# An antibody Fv against a GntR family transcriptional regulator

The target is a DNA-binding transcriptional regulator of the GntR family from Actinomycetota, and the sequence used here may cover just one domain.

Target sequence: MPATPIYQQIMADIRTKIANGDLKPGDKLPSISELTVAYNCSAEPVKMAIRMLNTLGELQGHQGRGVYVPTGSAPRSRPQAM

Starting antibody Fv: VH: EVKLLESGPGLVQPSQTLSLTCTVSGFSLTSHGVSWVRQPPGKGLEWIAAIFIAGNKAYNSALKSRLSINRDTSKSQVFLKMNSLQTEDTAIYFCTRQYFSPNIEYWGPGTMVTVSS VL: DIQMTQSPPSLSASLGDKVTITCQASQDIDDRLAWYQQKPGKAPRQLIRYADRLMLGTPSRFSGSGSGRDFSFSISNVASEDIASYYCLQYHHGATFGAGTKLEIK

The predicted pose of the binder on its target:
């Protein structure tokens, strides 16, 4: 298997957990510090993964309140045309 | 379906080493971590140890010098060893699934360990 | 290590009462606190996580609140099936259970 950047591995894991229901709509993600322990990595790949998923609308951030799995949204399993 | 099942010796003598195995199914040990929790008869719950998805470990500091947690991801098994057993180590030992941290949702049925001469 | 002080150690309530259990952490744990119910002879069941978020299947008469160091768990309209021991768990750094609260119905 080719080496995958750690932030992409984190993104894939979070996506899988959302898709299979381990992370449910409205669930709060653990903090950066908790995720660095879980993935045994530094903070930067965790921050990158969360930032990318937030930009894609697969996670929803609220400054001072944390990061959440979006509620009421259709799954983002199909890319939009364009 | 997520399942966890503990197995162990039942009865052990003081000063011996406890060896427990947790066999899991319905998830991969590389996708979720596992914690061990114990409960002495008639008493409260005590978190003991965890192994995270990357294989790194955490221990209850009061017990750390006597504990070792390991896993075999290909066999879907987690192992707990506890050295220098004493009668106060008599408890039900639970294997549990955590998400990223010891936020525990799934529990095995537990296995009773009695430490007695 | 983070210590959790749970009070009271036991409660006796009548059906329909509201009861409240508290947990205090020795340091700030943000909202990384869960509440568990354990019926005699059974493994515990998670009722609440992130201090106030009910797990699927938890009756709405259960509630949790708090952040930082001080946390509360309440059962409104206590029913006979609520006879159990209740535990808080911090999962901010390692994990630590509170000592537990035994609820009895008179």
């Amino acid at each position: 298997m080719p080496a995958t950047p750690i932030y992409q591995q984190i993104m894939a894991d979070i996506r899988t957990k959302i898709a299979n229901g381990d992370l449910k709509p409205g669930d709060k993600l653990p903090s950066i510090s908790e995720l660095t322990v879980a993935y045994n990595c530094s903070a930067e790949p965790v921050k990158m993964a969360i930032r990318m998923l937030n930009t894609l609308g697969e996670l929803q951030g609220h400054q001072g309140r944390g990061v959440y799995v979006p509620t009421g949204s259709a799954p983002r399993s199909r890319p939009q045309a364009m | 379906e997520v399942k966890l099942l503990e197995s162990g010796p039942g009865l052990v003598q003081p000063s011996q080493t406890l060896s427990l195995t947790c066999t899991v199914s319905g998830f991969s040990l590389t996708s979720h971590g596992v914690s061990w929790v114990r409960q002495p008869p008639g008493k409260g719950l005590e978190w003991i140890a965890a192994i995270f998805i990357a294989g790194n470990k955490a221990y209850n500091s009061a017990l750390k010098s006597r504990l070792s947690i390991n896993r075999d991801t290909s066999k879907s098994q987690v192992f707990l060893k506890m050295n220098s057993l004493q009668t106060e180590d008599t408890a039900i030992y639970f294997c549990t699934r955590q998400y990223f941290s010891p936020n525990i949702e799934y529990w095995g049925p537990g296995t009773m360990v009695t430490v007695s001469s | 290590d983070i210590q959790m002080t749970q009070s009271p150690p036991s409660l006796s309530a009548s059906l329909g009462d509201k009861v409240t259990i508290t947990c205090q952490a020795s340091q700030d744990i943000d909202d990384r606190l869960a509440w568990y119910q354990q019926k005699p002879g059974k493994a515990p069941r998670q009722l609440i996580r992130y201090a106030d978020r009910l797990m699927l299947g938890t009756p709405s008469r259960f509630s949790g609140s708090g952040s930082g160091r001080d946390f509360s768990f309440s059962i409104s309209n206590v029913a006979s099936e609520d006879i159990a021991s209740y535990y808080c768990l911090q999962y901010h750094h390692g994990a630590t259970f509170g000592a537990g609260t035994k609820l009895e119905i008179k």

The site on the target combines helical residues (Q9, D13, K17, S33, E34, L35, V37, A38 and Y39) with loop residues (D22, L23, D27 through S31, and N40). Binder residues are marked HC for the heavy chain or LC for the light chain, and unmarked residues belong to the target. Numbering is sequential along each chain and follows no antibody scheme.

All structures and outcomes here are computed predictions, with nothing measured at the bench. Each round starts from the best design so far and is compared with it.

## HC CDR2 and the light chain surface

Round 1 pairs HC I53L + LC Y91R and gives a large predicted loss. HC I53 originally rests against Y39, while LC Y91 only grazes E34. The variant cannot be placed reliably on the target, so it is unclear whether the reshaped aliphatic side chain, the new positive charge or both are responsible.

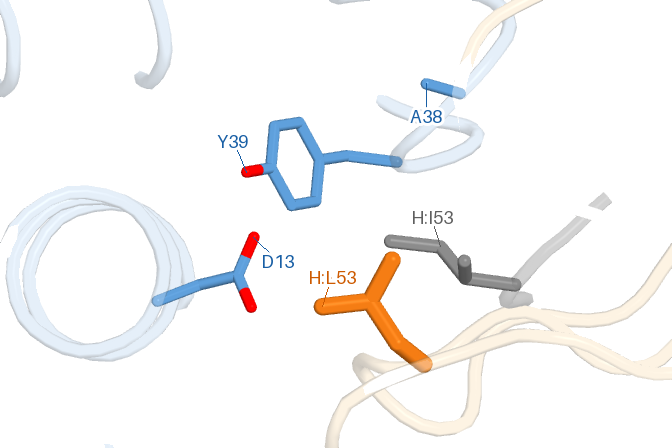
HC I53L near D13, A38 and Y39, with the old side chain in gray, the new one in orange and target residues in blue. Each close-up shows one of several predicted models, with close polar atoms joined by dashes; the discussion ignores those that don't recur across predictions.

With HC N56I in round 2, predicted binding is greatly reduced. The asparagine hydrogen bonds to the backbone of V37 and lies against N40. Isoleucine touches V37, but its side chain cannot hydrogen bond and the N40 contact is gone. Nonpolar contact seems a poor replacement for an amide that meets the target backbone.

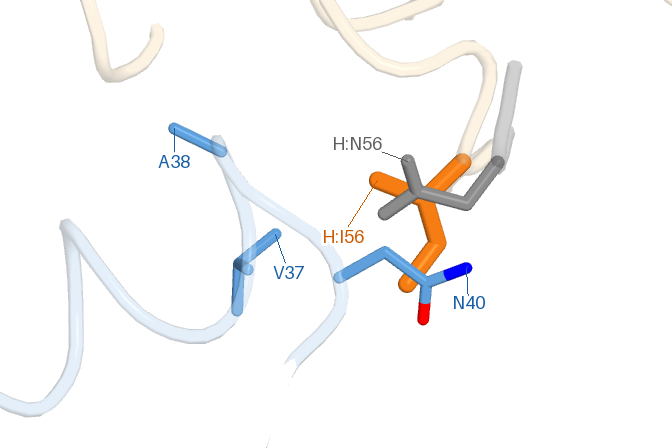
HC N56I beside target residues V37, A38 and N40.

Round 3 tries LC R32H + LC R49N, and the predicted loss is large. LC R32 in CDR1 forms a salt bridge with E34, although it also sits near the like charge of K28. LC R49, a framework residue, pairs with D27. The variant has no dependable modelled position. Replacing both arginines with shorter, largely neutral side chains plausibly gives up their charge pairing, but the separate costs are unknown.

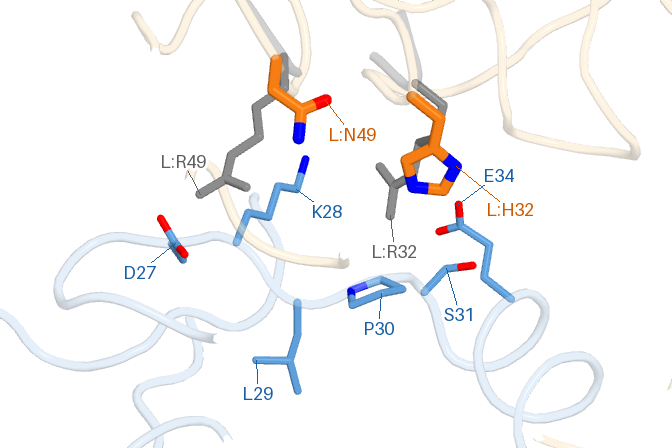
LC R32H + LC R49N overlaid on the earlier design's pose, with target residues including D27, K28 and E34.

HC A54P + LC Y50N, in round 4, sharply reduces predicted binding. Beforehand, HC A54 contacts Y39, and LC Y50 in CDR2 lies along K28 and hydrogen bonds to its backbone. Afterwards the binding geometry is uncertain. Proline may constrain the HC loop, and asparagine lacks the reach and surface of tyrosine, so either could contribute.

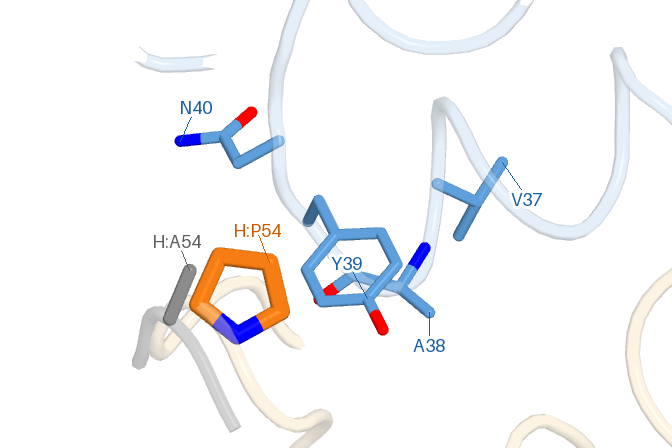
HC A54P overlaid on the earlier design's pose, near target residues V37, A38, Y39 and N40.

## Polar contacts around D22, K28 and N40

Round 5 makes the single substitution HC R97S, for a large predicted loss. This CDR3 arginine forms a salt bridge with D22, and without it no convincing complex emerges. Serine is short and uncharged, which suggests that reaching D22 with a positive group helps anchor the Fv.

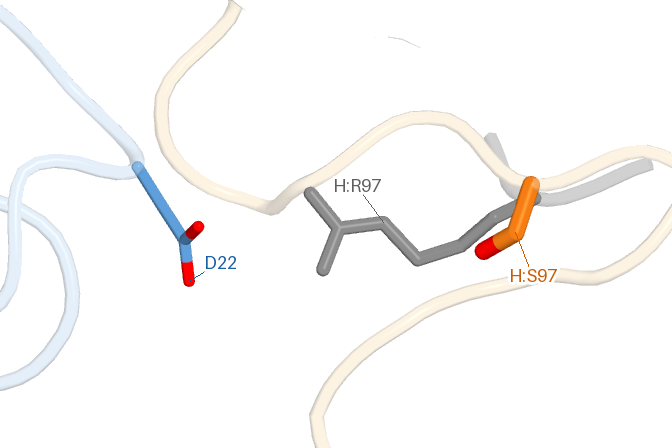
HC R97S overlaid on the earlier design's pose, with target residue D22.

In round 6, HC N56Q + LC Y50E leaves predicted binding much reduced. Glutamine keeps the N40 contact but loses the hydrogen bond to the V37 backbone, perhaps because its amide extends too far. The glutamate gives up the tyrosine's hold on K28 and puts a negative charge near D27. Elsewhere, LC D30 gains a salt bridge with K28, and LC R32 leaves that lysine's vicinity and bonds to the L29 backbone, but these changes do not compensate.

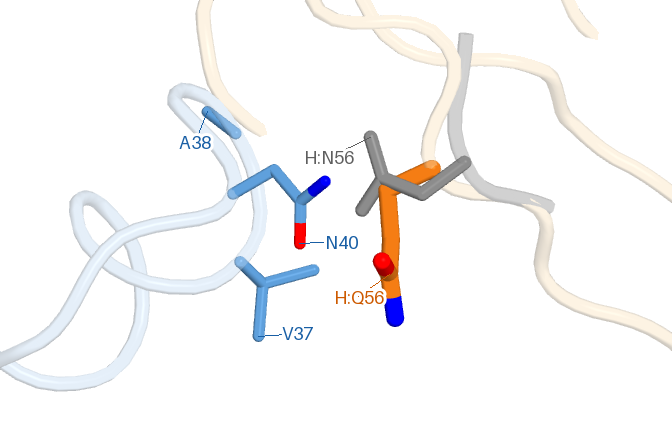
HC N56Q with target residues V37, A38 and N40.

Round 7 combines HC S31G + HC A54K and yields a predicted gain. In CDR1, the hydrogen bond from HC position 31 to K17 uses the binder's backbone and survives the change to glycine. HC K54 keeps the alanine's contact with Y39, adds N40 and hydrogen bonds to Q9. Meanwhile, HC Y99 loses its bond to the D22 backbone and HC F100 loses contact with A38. The lysine's long chain and polar tip offer a likely explanation, though neither substitution is tested alone. Both are carried forward.

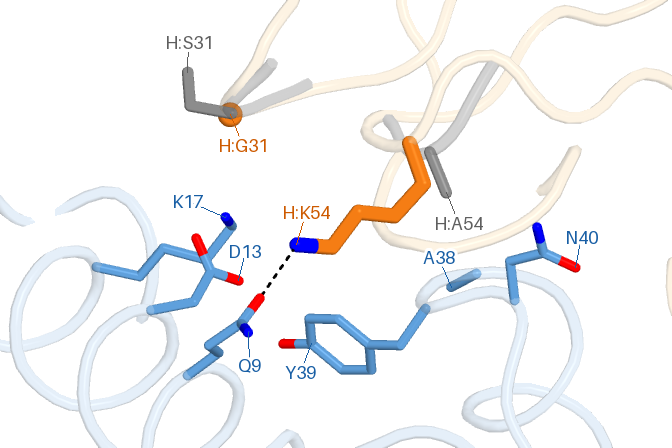
HC S31G + HC A54K with target residues including Q9, K17, Y39 and N40.

## Heavy chain loops along the target helices

Predicted binding is reduced by HC S101A in round 8. The CDR3 serine is in only marginal contact with E34, whereas alanine settles against A38. Little visible contact is lost, so the cause is uncertain, but a hydroxyl may suit the neighborhood of a glutamate better than a methyl group does.

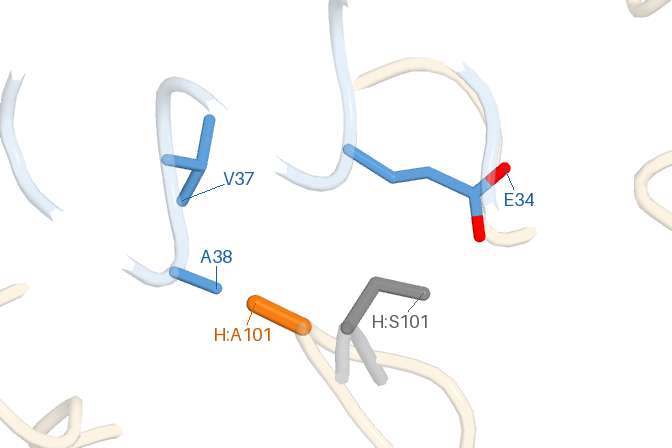
HC S101A next to target residues E34, V37 and A38.

Round 9, HC G31W + HC R97K, ends in a predicted loss. Tryptophan retains the backbone bond to K17 and adds contact with T16, while HC F100 regains A38 and HC S101 hydrogen bonds to E34. Lysine, however, scarcely reaches D22, and the salt bridge disappears. Together with round 5, this suggests that HC position 97 needs arginine's length and geometry as well as its charge, although the bulky tryptophan may carry its own cost.

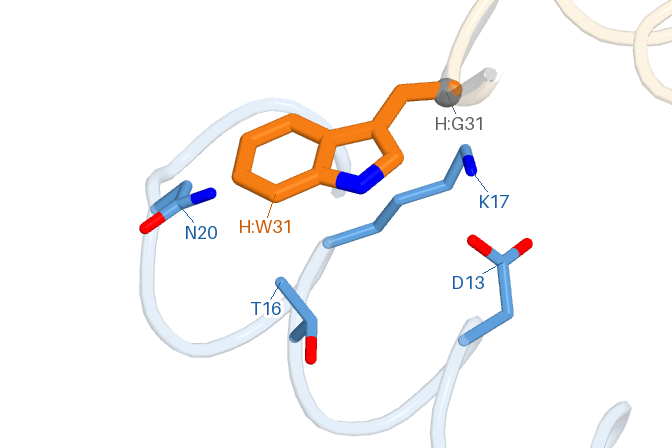
HC G31W among target residues D13, T16, K17 and N20.

## The target surface from D22 to E34

Round 10 introduces LC R53S, and predicted binding is improved. The CDR2 arginine hydrogen bonds to the G26 backbone and leans on Y68, while serine makes no lasting target contact. The new interactions appear elsewhere: HC S101 meets E34 and hydrogen bonds to it, and LC R32 bonds to S31. LC R32 also loses its packing against E34 and its unfavorable closeness to K28. Releasing a peripheral contact may let the Fv sit better on the main site. The substitution is kept.

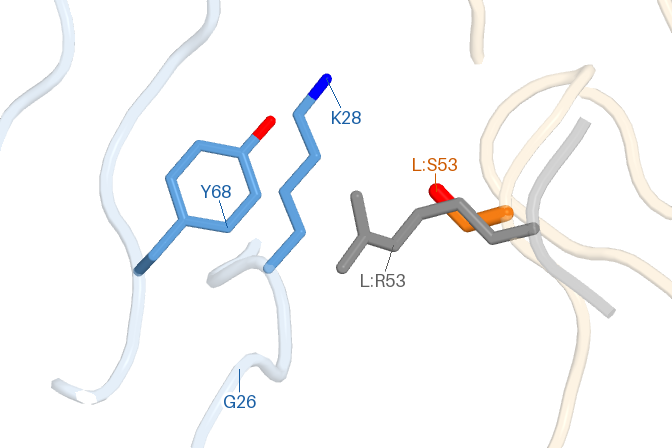
LC R53S with target residues G26, K28 and Y68.

HC H32S follows in round 11 and brings a large predicted loss. The CDR1 histidine fits against K17 and D22 and hydrogen bonds to D22, whereas serine holds on to neither. HC Y99 also shifts toward D22, abandoning L23, P30 and the K28 backbone. The histidine ring may therefore both engage the target and help keep CDR3 in position.

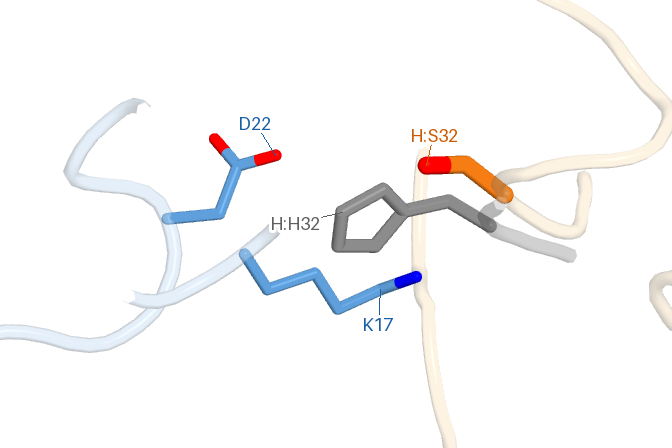
HC H32S beside target residues K17 and D22.

Round 12 tests LC Y50A, which reduces predicted binding. In the best design so far, this tyrosine lies against K28 and E34 and hydrogen bonds to E34. Alanine keeps none of that. HC S101 also loses its bond to E34, and HC Y99 trades P30 and the K28 backbone for D22. The tyrosine appears to support a polar network shared by both chains.

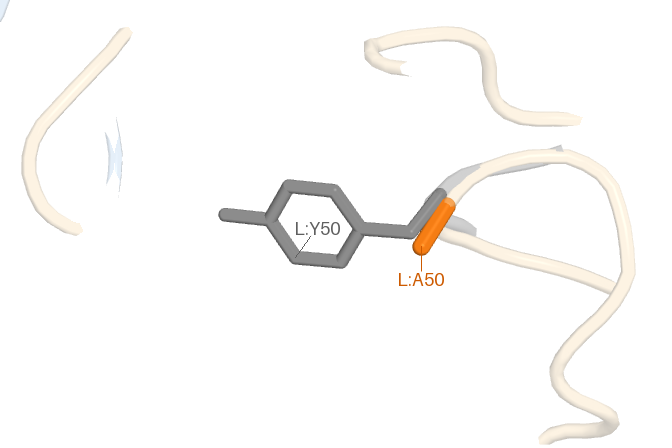
LC Y50A with the old binder overlaid on the new pose and no target residue near enough to draw.

For LC R32F + LC Y50N in round 13, the result is a large predicted loss. LC R32 now hydrogen bonds to S31 and S33 and pairs with E34. Phenylalanine can do none of this and instead lies across K28, L29 and P30. The asparagine only brushes K28 and misses E34, and HC Y99 loses its bond to the K28 backbone. The new aromatic contact apparently cannot make up for the polar interactions removed by the pair.

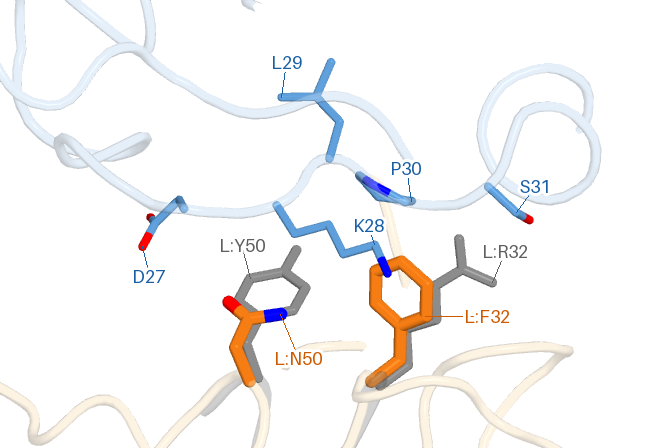
LC R32F + LC Y50N with the old binder overlaid on the new pose, near target residues D27 through S31.

## The middle of HC CDR3

Round 14 makes HC Q98N, for a predicted gain. Neither amide is in regular contact with the target, and the only new contact is LC R32 resting against E34 again. The contacts do not really explain the result, though a shorter side chain might subtly adjust the loop. This variant becomes the best design so far.

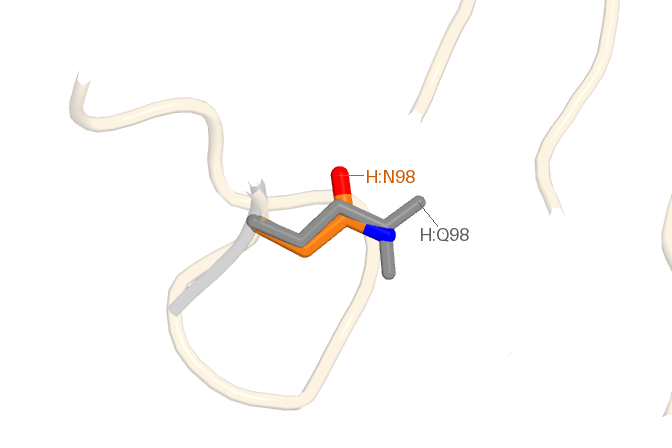
HC Q98N, with no target residue near enough to draw.

With HC F100K in round 15, predicted binding is greatly reduced. The phenylalanine nestles among K17, L23, P30, L35, A38 and Y39, a mostly hydrophobic patch. The lysine variant finds no well-defined position on the target, probably because it removes the ring and brings a charge into nonpolar surroundings close to K17.

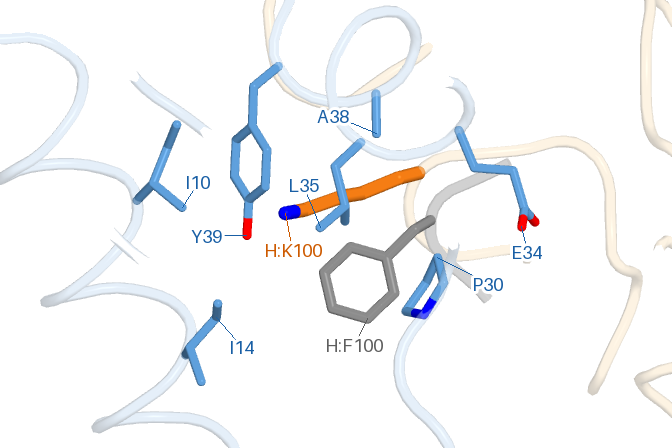
HC F100K overlaid on the earlier design's pose, with target residues including P30, L35, A38 and Y39.

## The whole interface

The best design overall comes from round 14 and carries HC S31G + HC A54K + HC Q98N + LC R53S. It shows a large predicted gain over the start, and its interface is modelled with confidence.

Final sequences: VH: EVKLLESGPGLVQPSQTLSLTCTVSGFSLTGHGVSWVRQPPGKGLEWIAAIFIKGNKAYNSALKSRLSINRDTSKSQVFLKMNSLQTEDTAIYFCTRNYFSPNIEYWGPGTMVTVSS VL: DIQMTQSPPSLSASLGDKVTITCQASQDIDDRLAWYQQKPGKAPRQLIRYADSLMLGTPSRFSGSGSGRDFSFSISNVASEDIASYYCLQYHHGATFGAGTKLEIK

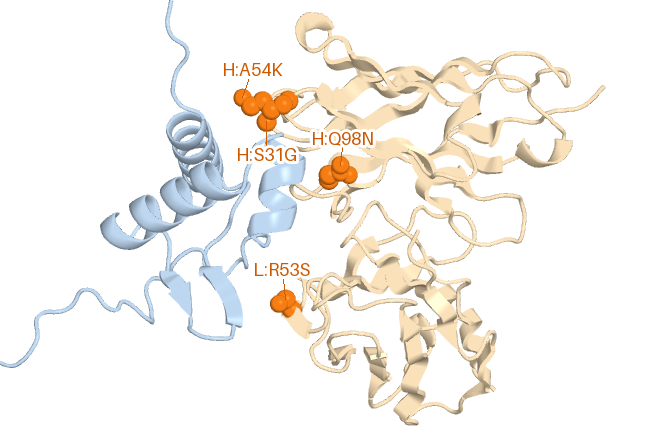
The final complex, with the target in pale blue, the binder in pale orange and side chains that differ from the start as orange spheres.

The predictions favor an aromatic residue, HC F100, on the hydrophobic patch, surrounded by well-placed polar partners. HC R97 and HC H32 engage D22, LC R49 pairs with D27, and LC D31 pairs with K28. E34 is met by LC R32 and the hydroxyl-bearing LC Y50 and HC S101. In HC CDR2, the hydrophobic HC F52 and HC I53 cover V37 through Y39, while the short amide of HC N56 bonds to the target backbone.

They also favor serine over arginine at LC position 53, asparagine over glutamine at HC position 98, and HC K54 together with HC G31. They argue against putting a charge on the hydrophobic patch, shortening the partners of D22 or trading hydrogen bonds for nonpolar contact. An acidic side chain near D27 also looks unfavorable, though that evidence comes from a paired substitution.